The target is a BACON domain-containing protein from Bacteroidales, possibly a single domain of it. Its binding site spans β-strands bearing several aromatic side chains and adjoining loops rich in aspartate.

Target sequence: MDRYLMMTLLSLLFLSCSHEENSLTRKDGDWDDDIKLSKHEIVFGSDEGSEVINSEGLWWLSGVKIPQSDIWYKGNGDIHTTGELGTYEWMTLEKPTNKSLLIKVDKNTGGERNFQIVVTCGDFFDYILVTQKGVK

The starting design is a helical minibinder of 84 residues: GRPFDPGSEEDRRLMRDARREQKVPLLGDMWRHDPEAAREQARIFRIPSLRYYARVFAARPDPQSQEIHRELSAVLAEKEAAAQ

Predicted starting complex, target first:
């Protein structure tokens, strides 16, 4: 038993409402957003473009999904990863910092297209829906 | 369909529930397409998250969801034993 567990046990002895609710009585699935993305949807026009999304927490790329399909591109990295993440068909992803995502899209000469960028910090998952308009 | 009211506790609760439900399929996708990575990541889930995900997948009758349920339940049991 290390000292961290002993400190947790001592906190329980004082029966603080906030400590008790935070550690022992929190409802399953009712946990804090540990990522806090600045936005969850981006709409690009048909021209090439780029946009930066920020977060308050750390995360890594879990994958890239085409919505309403069984197509999934495996992500990479861990909580410490920065730099280039990968190119997923018409979209390139990069982490300029550990709390930002740079999304670059190629010019679209066809119809409207979408990706769902899936991020995680462990047991919390979030996503960004990227839509790029077509030329018609 | 009335506009979202951020001052309404009911609207805030419904939004949290909707967002949470949208994230369960994301875990399912990861498990389906990269099960070894999903298993490794599940080992770092907090106990409340494991209970939630295990319960949700248990309620889905398809064989893949049942397998995810079993794997998450095993991780949960291991963590609960270690927390004794």
């Amino acid at each position: 038993m290390d000292r961290y567990l002993m400190m947790t046990l001592l906190s329980l002895l004082f029966l603080s409402c906030s400590h008790e609710e935070n550690s022992l009585t929190r409802k399953d699935g009712d946990w804090d957003d540990d990522i806090k993305l600045s936005k969850h949807e981006i709409v690009f026009g048909s021209d090439e473009g780029s946009e930066v999304i920020n977060s308050e927490g750390l995360w890594w790329l879990s994958g890239v999904k085409i919505p309403q399909s069984d197509i999934w591109y495996k992500g990479n990295g861990d909580i410490h990863t920065t730099g280039e993440l990968g190119t997923y068909e018409w979209m390139t992803l990069e982490k300029p910092t550990n709390k930002s995502l740079l999304i670059k899209v190629d010019k679209n000469t066809g119809g409207e297209r979408n990706f769902q960028i899936v991020v995680t910090c462990g047991d919390f998952f979030d996503y960004i829906l990227v839509t790029q308009k077509g030329v018609k | 369909g009335r506009p979202f009211d951020p001052g309404s506790e009911e609207d805030r609760r419904l939004m949290r529930d909707a967002r949470r439900e949208q994230k369960v399929p994301l875990l399912g996708d990861m498990w389906r397409h990269d099960p070894e990575a999903a298993r490794e990541q599940a080992r770092i889930f907090r106990i409340p998250s494991l209970r939630y995900y295990a319960r949700v997948f248990a309620a889905r009758p398809d064989p893949q969801s049942q397998e995810i349920h079993r794997e998450l339940s095993a991780v949960l049991a291991e963590k609960e034993a270690a927390a004794q």

All structures and outcomes here come from computation rather than measurement. Each step applies swaps to the incumbent, the best design so far.

Step 1 makes Q22E in helix 1 and P48S in helix 3, where the original residues only graze target Tyr127 and Asp28, respectively. Against the incumbent, predicted binding is judged better. Glu22 hydrogen-bonds to target Tyr127, Ser48 rests against Asp28, and binder Arg46 and Ser49 reach target Trp31. Either swap could be responsible, and both are carried forward.

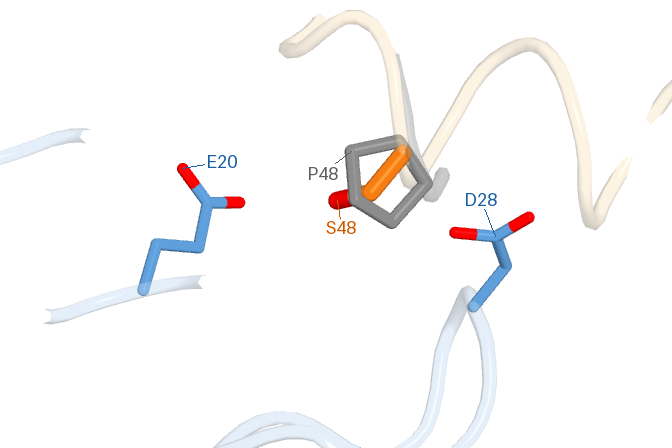
P48S is shown near target Glu20 and Asp28, with the old side chain gray, the new one orange and target residues blue. In every panel, a dashed line is a polar contact in that particular model; the description keeps to bonds found in a majority of the models.

Step 2 pairs Q41M with F45Y. Gln41, in helix 2, touches target Trp60 and hydrogen-bonds to Thr120 and the Gly122 backbone; binder loop residue Phe45 covers target Gly122, Asp123 and Phe125. Predicted affinity is sharply lowered, and no reliable pose emerges. Methionine cannot reproduce glutamine's hydrogen bonds, a plausible cause, though the added tyrosine hydroxyl may also interfere.

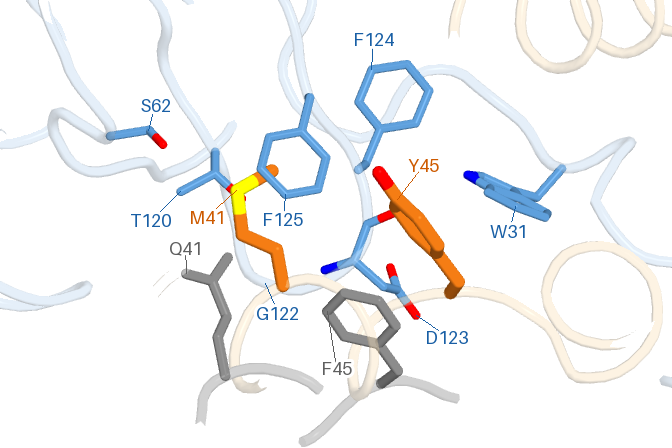
Q41M and F45Y are overlaid on the incumbent's pose near target Thr120, Gly122, Asp123 and Phe125.

Step 3 combines R19F and Q41R. Arg19, in helix 1, only brushes target Asp33 and His40, while Gln41 bonds to target Thr120 and Gly122. The modelled complex is likely much looser. Phe19 settles against target Asp33 and Phe124, but Arg41 makes only glancing contacts, suggesting that the lost hydrogen bonds outweigh the new packing.

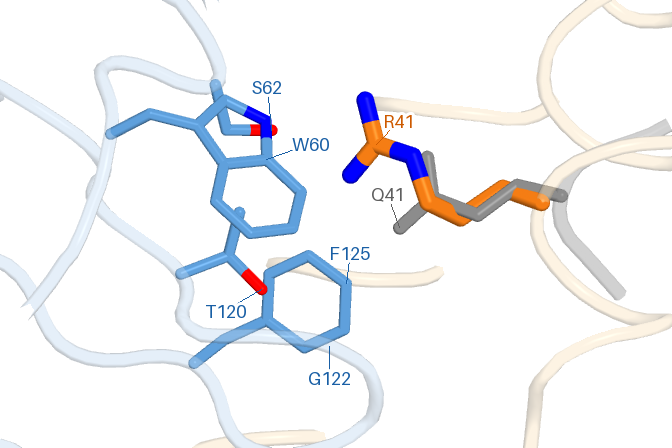
Q41R appears near target Trp60, Thr120 and Gly122, with the old binder laid onto the new pose.

Step 4 introduces R16K and D34G. Arg16, in helix 1, forms a salt bridge with target Asp30 and lies near Arg26; the binder's loop residue Asp34 meets target Trp72 and pairs with Lys74. The swaps are predicted to strongly disfavor binding. The variant cannot be placed with confidence, perhaps because glycine removes a charge pair and loosens the loop.

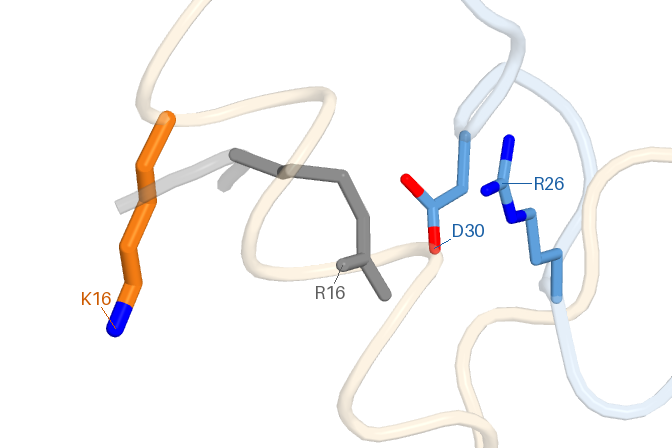
R16K is overlaid on the incumbent's pose beside target Arg26 and Asp30.

Step 5 makes D17W and H33I in helix 1. Asp17 sits near the like-charged target Asp30, and His33 lies against target Asp70 and Trp72. The pair is likely a large setback for predicted binding. No dependable pose results; any relief of repulsion may be outweighed by tryptophan's bulk or the loss of histidine's polar ring.

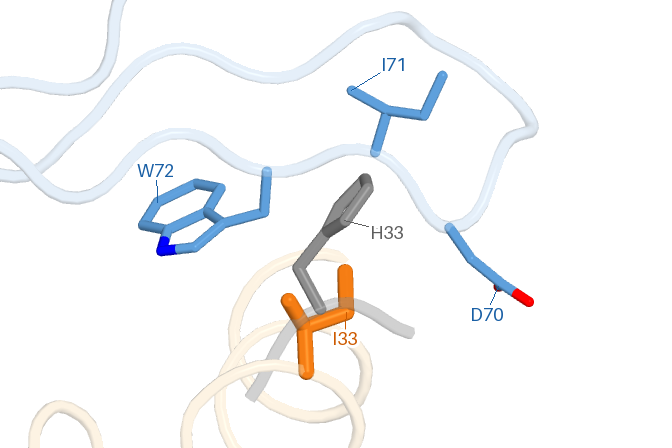
H33I is shown with target Asp70, Ile71 and Trp72.

Step 6 joins I44L in helix 2 with S48E, replacing residues that touch target Gly122 and Asp28, respectively. Introduced into this binder, they are a major computed setback, leaving the binding mode unresolved. Glutamate beside target Asp28 could be repelled, although its effect is not separated from leucine's.

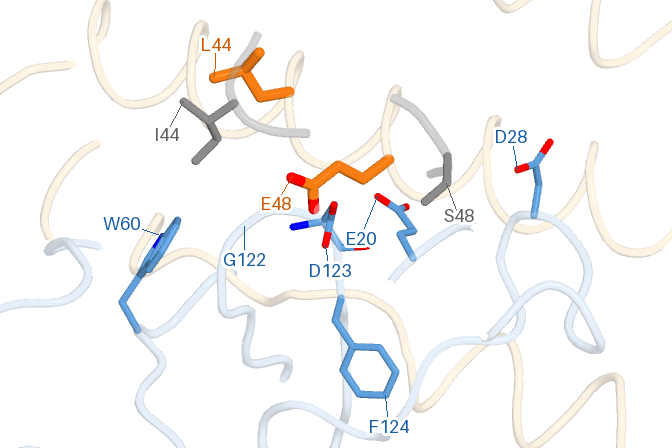
S48E and I44L are overlaid on the incumbent's pose near target Asp28, Trp60 and Gly122.

Step 7 applies E22Q and K23N in helix 1. Glu22 hydrogen-bonds to target Tyr127, while Lys23 contacts target Phe125 and forms a salt bridge with Asp126. Compared with the incumbent, predicted binding is judged better. Gln22 holds no steady contact, but Asn23 nestles against target Trp31, Phe124 and Phe125 and hydrogen-bonds to the Phe125 backbone. Binder Arg19 takes over the bridge to target Asp126. The short amide seems well suited to this strand's exposed backbone, and both swaps are kept.

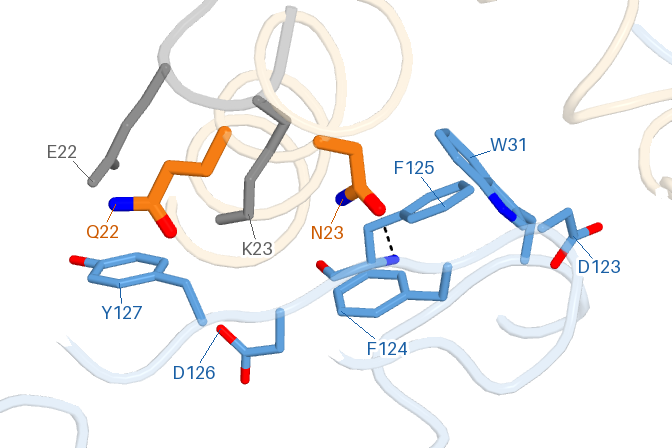
K23N and E22Q are shown with target Trp31, Phe124, Phe125, Asp126 and Tyr127.

Step 8 brings R19L and R51I. Arg19 pairs with target Asp33 and Asp126, whereas Arg51, in helix 3, has no lasting target contact. Expected affinity is greatly lowered, with no credible pose. Removing two positive charges, one engaged in salt bridges, may be costly against so acidic a site when nothing compensates.

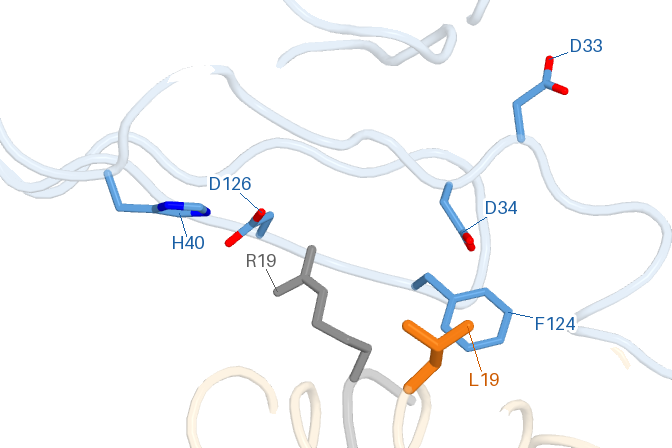
R19L is shown with target Asp33, Phe124 and Asp126.

Step 9 combines N23L and R46Y. Asn23 bonds to the target Phe125 backbone; loop residue Arg46 touches target Trp31 and forms salt bridges with target Asp34 and Asp123. The complex is predicted to be far looser, and its geometry is uncertain. Leucine lacks the amide and tyrosine the charge, so either loss could explain the result.

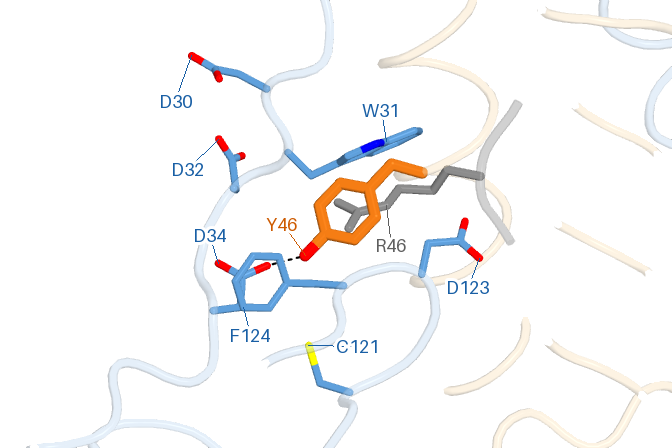
R46Y is shown with target Trp31, Asp34 and Asp123.

Step 10 makes Q41G and R51I. Gln41 still engages target Trp60, Thr120 and Gly122, while Arg51 has no steady partner. Applied to the incumbent, the swaps heavily disfavor modelled binding. No trustworthy pose is found. Losing the glutamine amide is a likely cause, but R51I also features in step 8 and may contribute.

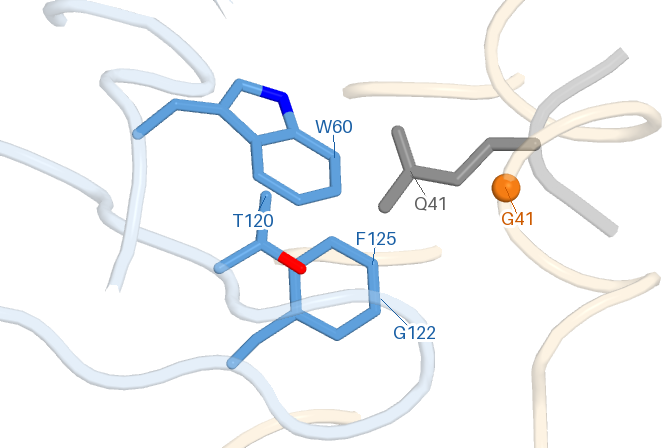
Q41G is overlaid on the incumbent's pose near target Trp60, Thr120 and Gly122.

Step 11 pairs R19F with I44F. Arg19 bridges target Asp33 and Asp126, and Ile44 now only skims target Trp60 and Gly122. The pair is likely an improvement in predicted binding. Phe19 lies against target Trp31, Asp32, Asp33 and Phe124, while Phe44 makes no steady contact. The pose shifts, and binder Gln22 gains a hydrogen bond to the target Phe125 backbone. Aromatic packing plausibly repays the lost salt bridges, which also points to Q41R as the liability in step 3. Both swaps are carried forward.

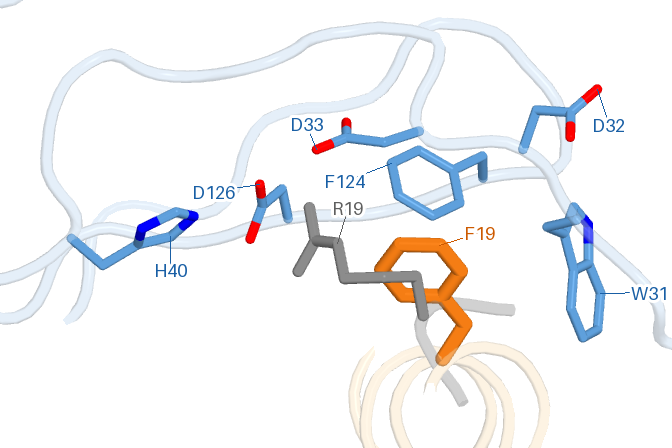
R19F is shown with target Trp31, Asp32, Asp33 and Phe124.

Step 12 introduces H33I and Y52K. His33 contacts target Asp70 and Trp72, and Tyr52, in helix 3, covers target Asp28, Gly29 and Trp31. In this binder, the swaps are a large setback for computed binding. Ile33 keeps only Trp72, Lys52 scarcely reaches the target loop, and binder Phe19 loses target Asp33 and Phe124. Lysine's complementary charge apparently cannot offset the lost packing.

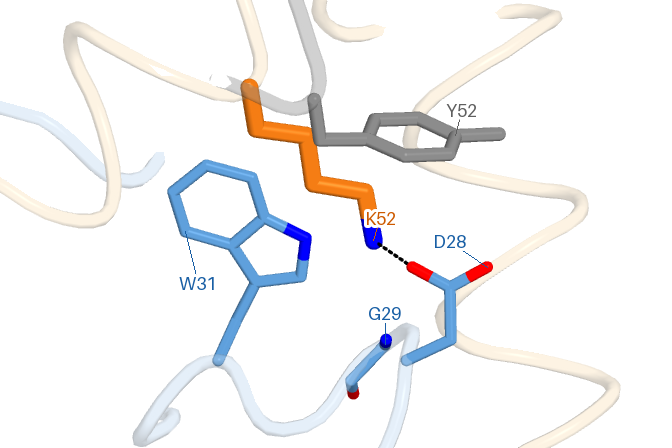
Y52K is shown with target Asp28, Gly29 and Trp31.

Step 13 makes L26K and S48L. Leu26, in helix 1, sits on target Val118, Phe125, Asp126 and Tyr127; Ser48 touches target Arg26 and shares a backbone hydrogen bond with Gly29. Predicted binding is judged far worse than the incumbent's, with no convincing pose. Burying a charge on a largely hydrophobic patch is probably costly, and Leu48 may crowd the target loop.

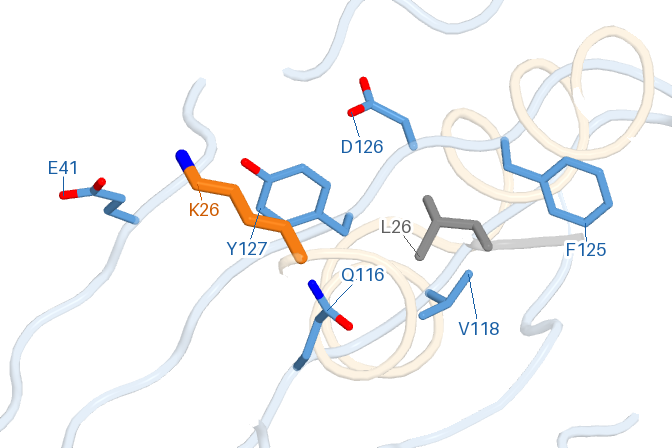
L26K is overlaid on the incumbent's pose near target Val118, Phe125 and Tyr127.

Step 14 applies R16L and L27M in helix 1, where the old residues contact target Asp30 and Phe125, respectively. Predicted affinity is neither appreciably raised nor lowered. Both replacements keep those contacts, suggesting some tolerance at these positions. Binder Arg12 and Arg20 gain salt bridges with target Asp32 and Asp30 without evident benefit, and the incumbent stays.

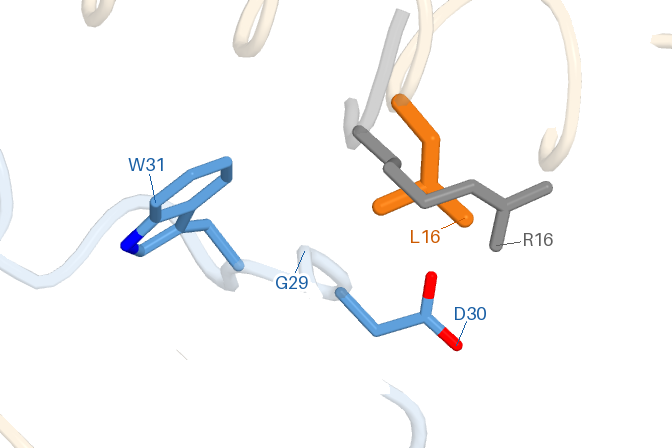
R16L is shown with target Gly29, Asp30 and Trp31.

Step 15 combines Q22E and Y52G. Gln22 hydrogen-bonds to target Asp126 and the Phe125 backbone, while Tyr52 lies along the target loop bearing Trp31. The computed complex is likely much looser. Glu22 regains its bond to target Tyr127 but sits near the like-charged Asp126, and Gly52 retains little contact. Since Q22E accompanies a gain in step 1, the missing ring may matter more, or glutamate may suit the shifted pose less.

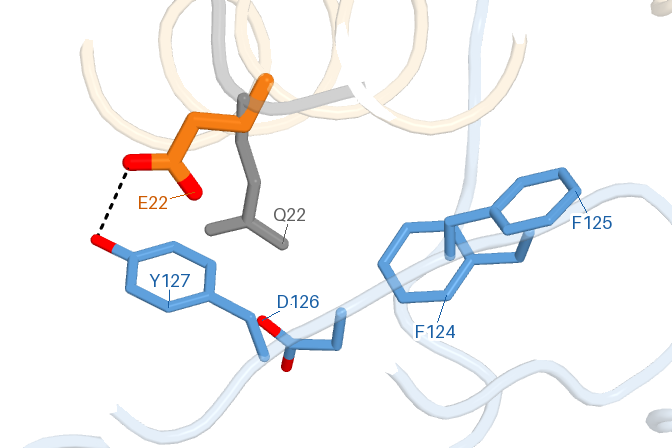
Q22E is shown with target Phe125, Asp126 and Tyr127.

Step 16 makes R16E and Q41N. Arg16 rests on target Asp30, and Gln41 spans target Trp60, Thr120 and Gly122. The swaps are expected to disfavor binding. Glu16 puts a negative charge beside Asp30, while Asn41 keeps only the Gly122 bond. Repulsion and an amide with too little reach could both contribute.

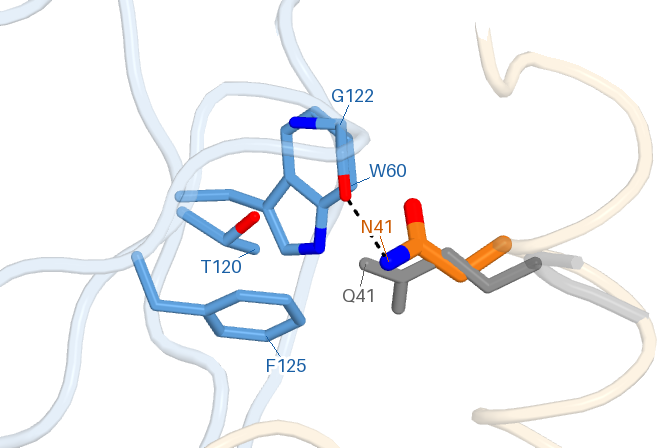
Q41N is shown with target Trp60, Thr120 and Gly122.

Step 17 pairs F19Q with H33R. Phe19 contacts target Trp31, Asp32, Asp33 and Phe124, and His33 meets target Asp70 and Trp72. The pair is likely a severe setback for modelled binding. No reliable pose emerges, possibly because both swaps replace a ring that lies against target aromatics with a flexible polar chain.

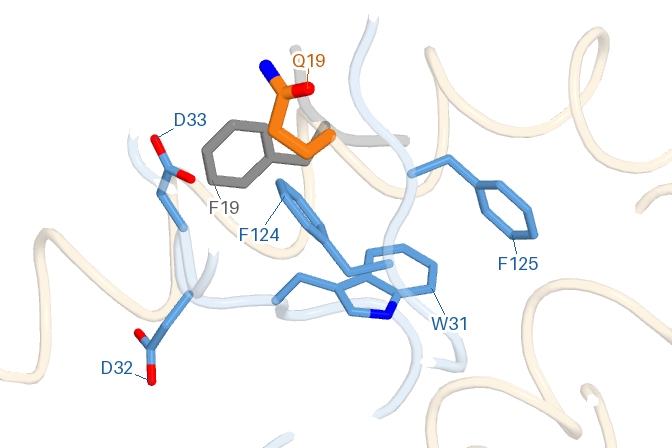
F19Q is overlaid on the incumbent's pose near target Trp31, Asp33 and Phe124.

The best design overall comes from step 11 and carries R19F, K23N, I44F and P48S, with position 22 back at glutamine. Its interface is confidently modelled, and it is predicted to bind far better than the start.

Final sequence: GRPFDPGSEEDRRLMRDAFREQNVPLLGDMWRHDPEAAREQARFFRISSLRYYARVFAARPDPQSQEIHRELSAVLAEKEAAAQ

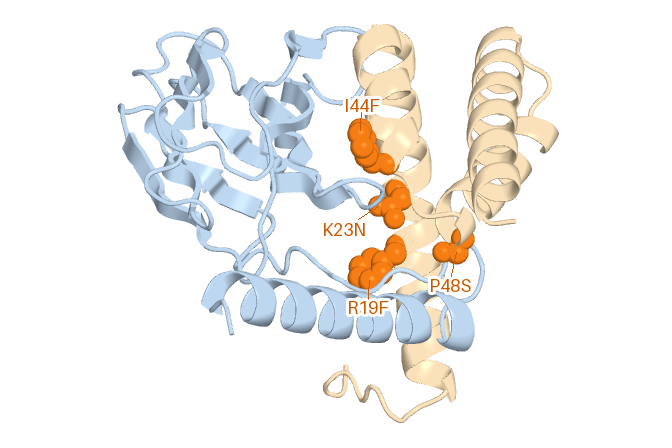
The final complex is shown with the target pale blue, the binder pale orange and side chains that differ from the start as orange spheres.

The predictions favor a binder that covers the target's aromatic residues and hydrogen-bonds to the backbone around them. On helix 1, that means an aromatic ring at position 19 against target Trp31 and Phe124, neutral amides at 22 and 23 for the Phe125 backbone, and hydrophobic side chains at 26, 27 and 30 over Phe125. Binder His33 lies against target Asp70 and Trp72. Glutamine at 41 appears to have the reach to bond to both target Thr120 and Gly122, and every variant replacing it fares worse. Toward the acidic loops, the favored design uses Arg46 to pair with target Asp34 and Asp123, a small serine at 48, and Tyr52 against target Trp31.

The predictions argue against a charge at binder position 26, acidic side chains at 16 or 48 beside target aspartates, losing the arginines at 46 and 51, and removing the rings at 19, 33 and 52. Positive charge alone does not appear to substitute for fit. Because every swap is tested with a partner, these preferences for individual positions remain inferences.